# Fitting a helical minibinder to ribosomal protein uL6

Covering a greasy patch surrounded by charges poses two problems: a binder must fit the nonpolar surface, and it must offer partners to the polar groups from which it strips water. This site on the large ribosomal subunit protein uL6, from Bacteria candidate phyla, presents such a mixture across a helix, a strand and nearby loops.

Target sequence: MSRIGKKPIIIPAGVSITEVKGAVEVKGPKGMVSVPNVQYIKLNITAAEIVVERTNDQKQARANHGLIRSLLQNAVVGVTEGFVKTLKLVGTGYRVQAKGQGISLAVGFSHTVEVPAKDGLSFSVQGNDTIVITGVDKQRVGQIAAEIRSIRPPEPYKGKGVRYQDEVVRRKQGKTASA

Starting binder, 68 residues: NLERKIELMEITTELFLRLMRVLRKDIRDLRRKGKGTRKARRKIREIRKWMRITTKDYFEKMRAIMNQ

The binder's first helix runs from target Asp137 and Gln139, past Val115, Ile144 and Ile148, to the loop bearing Phe109 and His111. Its second helix contributes Trp50 and Lys61.

All verdicts on binding come from scoring predicted structures, so neither structures nor outcomes are measured. Each mutant is made from and compared with the reference, the best design so far.

## L15F

This swap, midway along the first helix, is predicted to be helpful. Leucine already lies against target Val115, Ile144, Glu147 and Ile148; phenylalanine keeps them and reaches Ile151, probably filling the patch better. Elsewhere, binder Glu7 gains a salt bridge to target Arg140, and binder Trp50 shifts from target Phe109 to Arg152. The mutant becomes the reference.

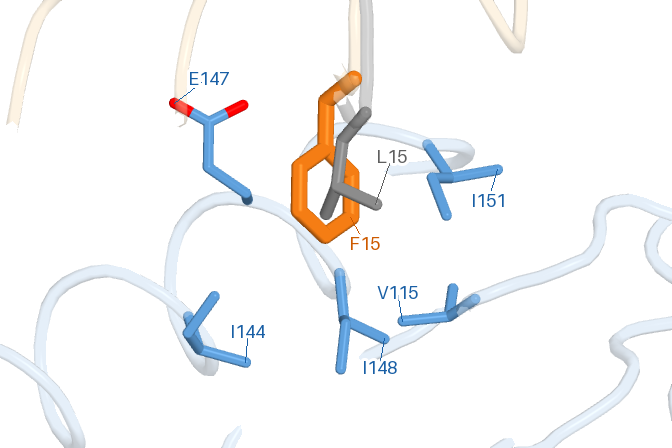
L15F beside target Val115, Ile144, Glu147, Ile148 and Ile151, with the old side chain gray, the new one orange and target residues blue. Dashes in these pictures mark polar contacts in a single prediction; some don't hold up in repeat predictions, and the text doesn't count them.

## L8R

Computed binding goes up sharply with L8R, two turns earlier. Leucine rests on target Gln143, whereas arginine also covers Gln139 and adds a backbone-mediated hydrogen bond with Gln143. These amides plausibly prefer a long, polar-tipped neighbour. Although binder Arg4 loses its hydrogen bond to target Gln139, the swap is carried forward.

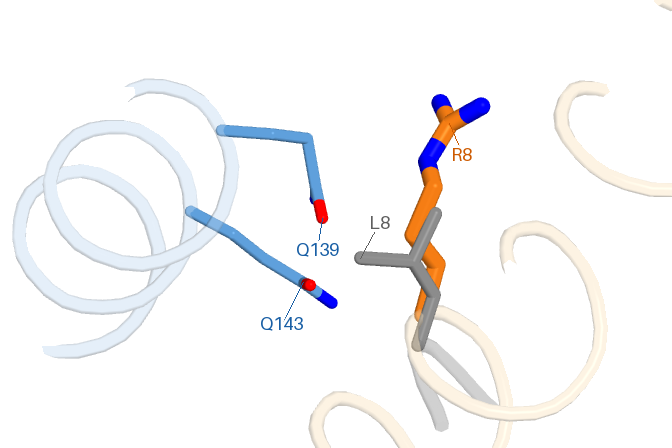
L8R beside target Gln139 and Gln143.

## R4M/K25L

Together, these swaps are predicted to be very harmful. In the reference, binder Arg4 pairs with target Asp137, and binder Lys25, far along the same helix, leans on target His111. Methionine cannot form that salt bridge, but the mutant has no reliable docking position, and neither swap can be blamed alone.

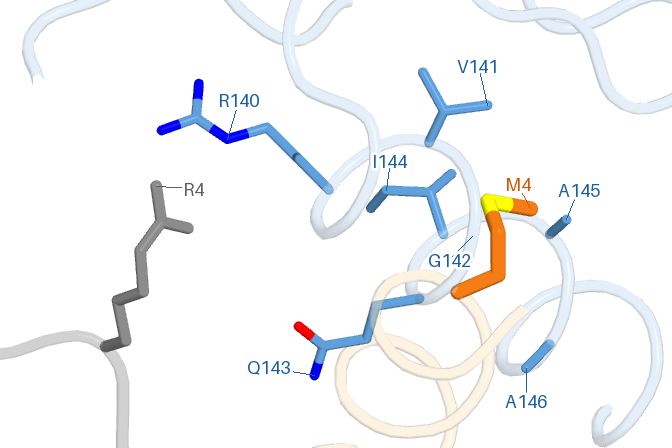
R4M, overlaid on the reference pose, near target Arg140, Gln143 and Ile144.

## F16Y

The modelled interface deteriorates severely with F16Y. Binder Phe16 has no consistent target contact, yet one added hydroxyl leaves the binder's placement uncertain. The contacts do not explain this; disturbed packing within the binder is one possibility.

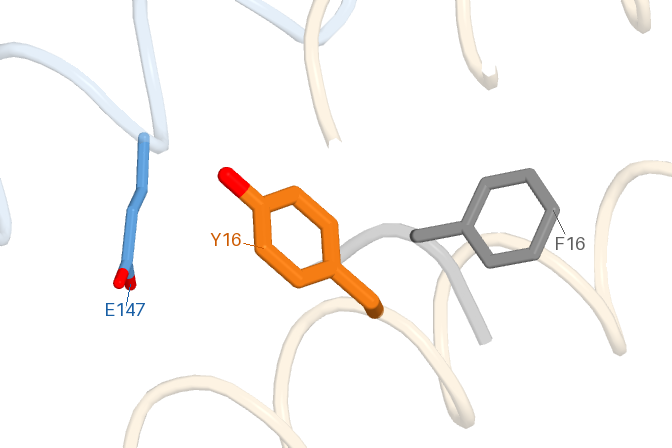
F16Y with target Glu147.

## E7D/T12I

Computed binding drops steeply for E7D/T12I. The first swap shortens the acid that reaches target Arg140, and the second removes a hydroxyl where the binder hydrogen-bonds to target Gln143 and Glu147. Either could matter, but the predicted complex is too uncertain to show new contacts.

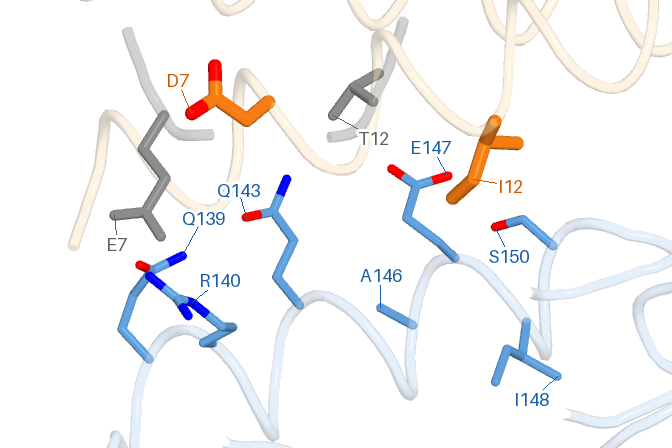
E7D/T12I, overlaid on the reference pose, near target Arg140, Gln143 and Glu147.

## E7Q/F15Q

Introducing these two glutamines is predicted to be strongly harmful. The binder loses the charge facing target Arg140 and the ring covering the nonpolar patch, and no dependable arrangement emerges. Burying an amide among isoleucines should be costly, though this pair cannot isolate that effect.

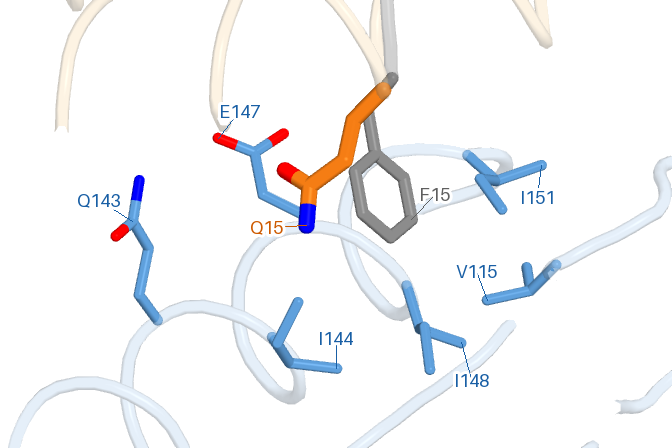
F15Q, overlaid on the reference pose, among target Val115, Ile144, Ile148 and Ile151.

## D29E

Lengthening this acid late in the first helix is predicted to be harmless. Binder Asp29 hydrogen-bonds to target His111, which glutamate only grazes. Binder Asp26 gains a hydrogen bond to that histidine, perhaps compensating. The reference keeps Asp29.

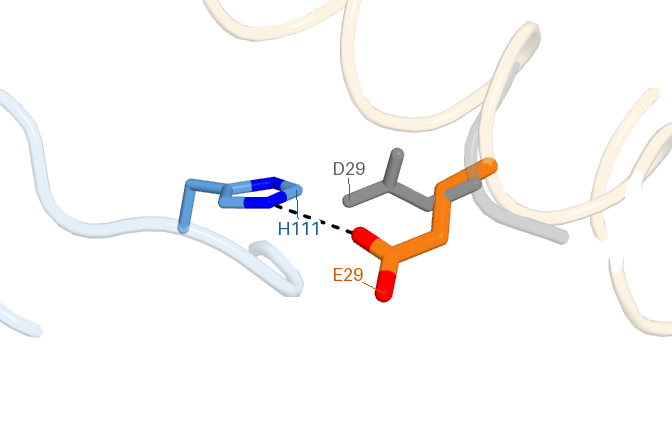
D29E beside target His111.

## E7I/D26N

With E7I/D26N, the modelled interface deteriorates greatly. Two binder charges disappear: Glu7, the partner of target Arg140, and Asp26, which hydrogen-bonds to the target backbone at Ser110 and His111. The mutant cannot be placed with confidence. Each Glu7 replacement has fared badly, but always alongside another swap, so its importance remains an inference.

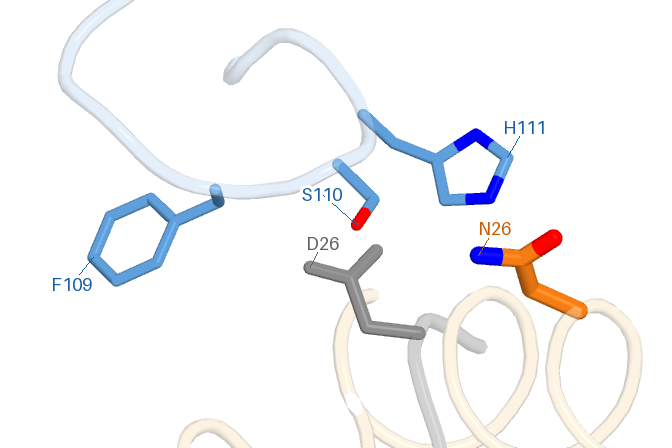
D26N, overlaid on the reference pose, near target Phe109, Ser110 and His111.

## R8Q/I47A

The modelled interface improves with R8Q/I47A. Binder Gln8 preserves arginine's contacts with target Gln139 and Gln143 and adds a hydrogen bond to Gln139. Amides pair well because each can both donate and accept. Binder position 47, in the second helix, has no stable target contact before or after. The new bond is an appealing explanation, but neither swap is tested alone. Both enter the reference.

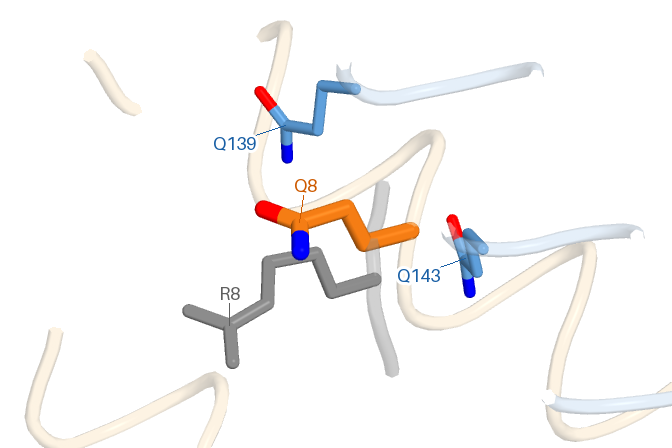
R8Q beside target Gln139 and Gln143.

## L19Y

Computed binding holds about level with L19Y. Leucine, one turn beyond binder Phe15, touches target Phe109 and Ile151. Tyrosine trades Phe109 for Val113 and hydrogen-bonds to the Ile151 backbone. Binder Glu46 also gains a salt bridge to target Arg152, while binder Val22 leaves Phe109. Gains and losses seem to cancel, and Leu19 stays.

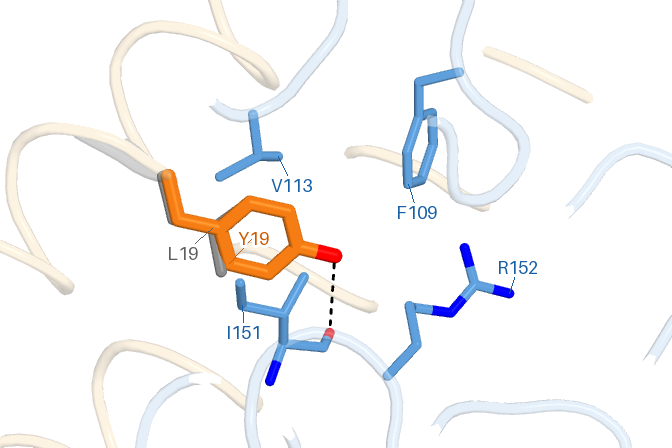
L19Y among target Phe109, Val113, Ile151 and Arg152.

## R18Y/K25R

This pair is predicted to be very harmful. Binder Arg18 rests on target Pro116, whereas tyrosine lies on strand residues Val113 and Glu114, hydrogen-bonding to the latter's backbone. Binder Arg25 keeps lysine's contact with target His111 and adds a hydrogen bond. However, binder Val22 loses target His111 and Val113, suggesting that extra hydrogen bonds need not repay lost packing.

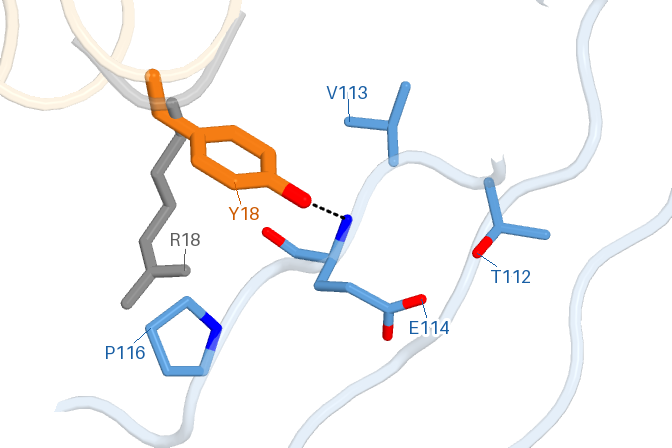
R18Y beside target Thr112, Val113, Glu114 and Pro116.

## F15M

F15M sends computed binding far down. Methionine retains target Val115, Glu147 and Ile151 but loses Ile144 and Ile148. Being nonpolar is apparently insufficient here: a slender, flexible chain covers less of the patch than a broad ring.

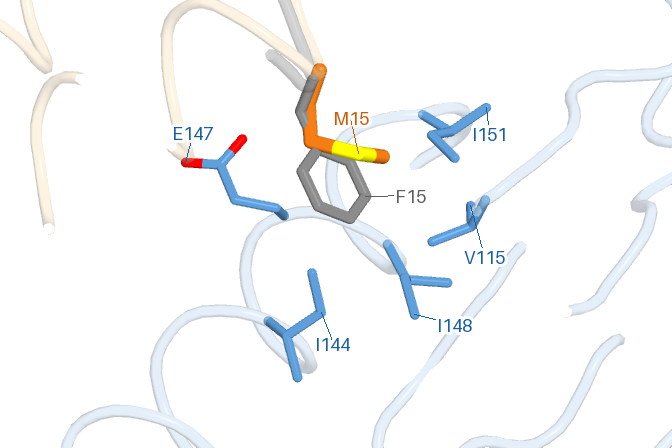
F15M among target Val115, Ile144, Glu147, Ile148 and Ile151.

## T12H

The modelled interface deteriorates with T12H. Threonine hydrogen-bonds to both Gln143 and Glu147 on the target helix, while histidine engages only Glu147. Binder Lys61 also loses its salt bridge to that glutamate, so the larger side chain may crowd a shared polar network.

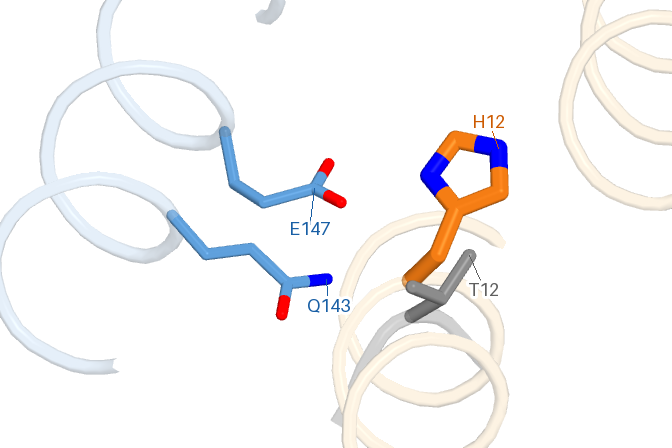
T12H beside target Gln143 and Glu147.

## R18F

Computed binding goes down with R18F. Like tyrosine, phenylalanine leaves target Pro116 for Val113 and Glu114. Farther away, binder Glu7 loses its salt bridge and binder Gln8 loses some contacts with the target glutamines. A ring here may nudge the whole helix out of position.

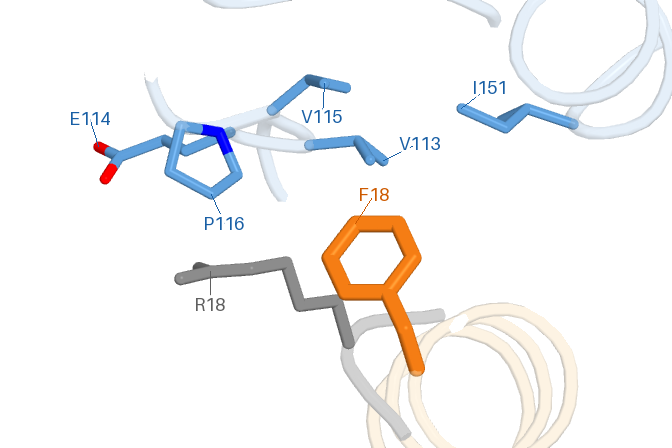
R18F near target Val113, Glu114 and Pro116.

## E14D

Shortening this first-helix acid is predicted to be harmless. Binder Glu14 forms a salt bridge with target Lys118, whereas aspartate finds no lasting partner. The bridge may be worth little because water competes for both charges. The reference keeps Glu14.

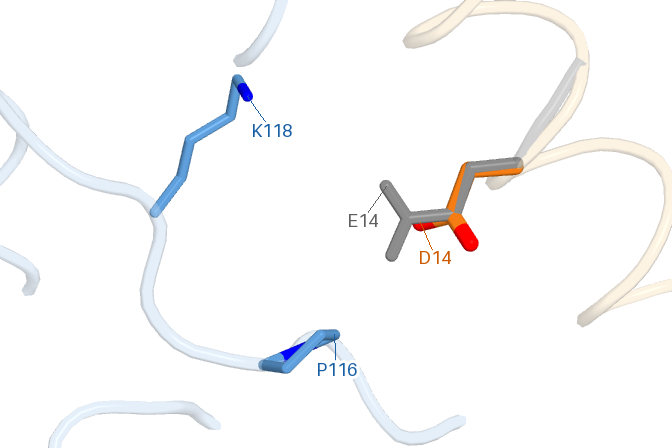
E14D near target Pro116 and Lys118.

## F15L

Restoring the original leucine makes computed binding fall sharply. It touches target Val115 and Glu147 but gives up Ile144, Ile148 and Ile151. Leucine does reach Ile144 and Ile148 in the starting design, a reminder that a residue's fit depends on the surrounding sequence.

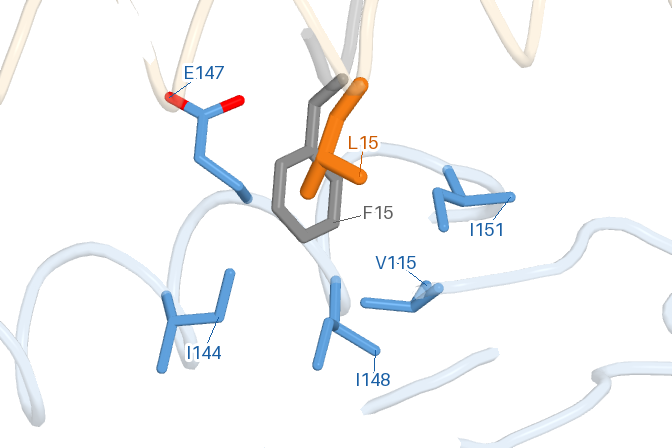
F15L among target Val115, Ile144, Glu147, Ile148 and Ile151.

## V22Y

V22Y is predicted to be highly harmful. Tyrosine keeps valine's contacts with target Phe109, His111 and Val113 and adds a hydrogen bond to the Glu114 backbone. Binder Asp29 loses its bond to target His111, and binder Asp26 exchanges packing for a hydrogen bond at target Ser110. Crowding beside the loop is plausible, though these changes hardly explain so large a drop.

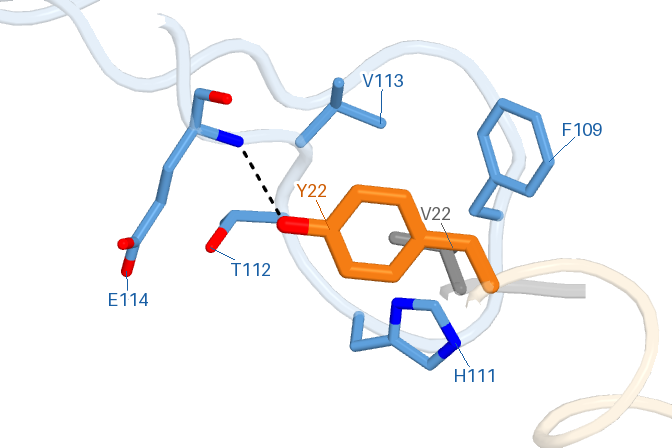
V22Y beside target Phe109, His111, Val113 and Glu114.

## The resulting design

The best design carries L8Q/L15F/I47A. Its computed binding is far better than that of the start, and its interface is predicted with confidence.

Its sequence: NLERKIEQMEITTEFFLRLMRVLRKDIRDLRRKGKGTRKARRKIREARKWMRITTKDYFEKMRAIMNQ

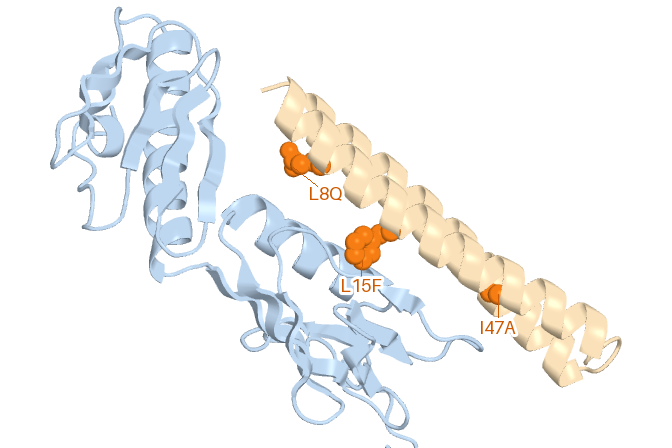
The whole complex, with the target pale blue, the binder pale orange and side chains that differ from the start as orange spheres.

## What this target wants

The predictions favor a helix anchored by phenylalanine at binder position 15, spanning target Val115, Ile144, Ile148 and Ile151. Beside it, binder Leu19, Val22, Leu23 and Trp50 provide nonpolar cover for target Phe109. Position 19 tolerates tyrosine, while position 22 does much better with compact valine.

Toward the target glutamines, the models favor a polar residue at binder position 8, glutamine in the best design, and threonine over histidine at 12, with binder Lys61 paired to target Glu147. Binder Arg4, Glu7 and Asp26 seem worth keeping, although the evidence comes only from double swaps. Binder positions 14 and 29 accept either acid.

The predictions argue against leucine or methionine at binder position 15, aromatic rings in place of Arg18, and tyrosine at 16 or 22. Above all, they favor adding contacts while preserving the packing already in place.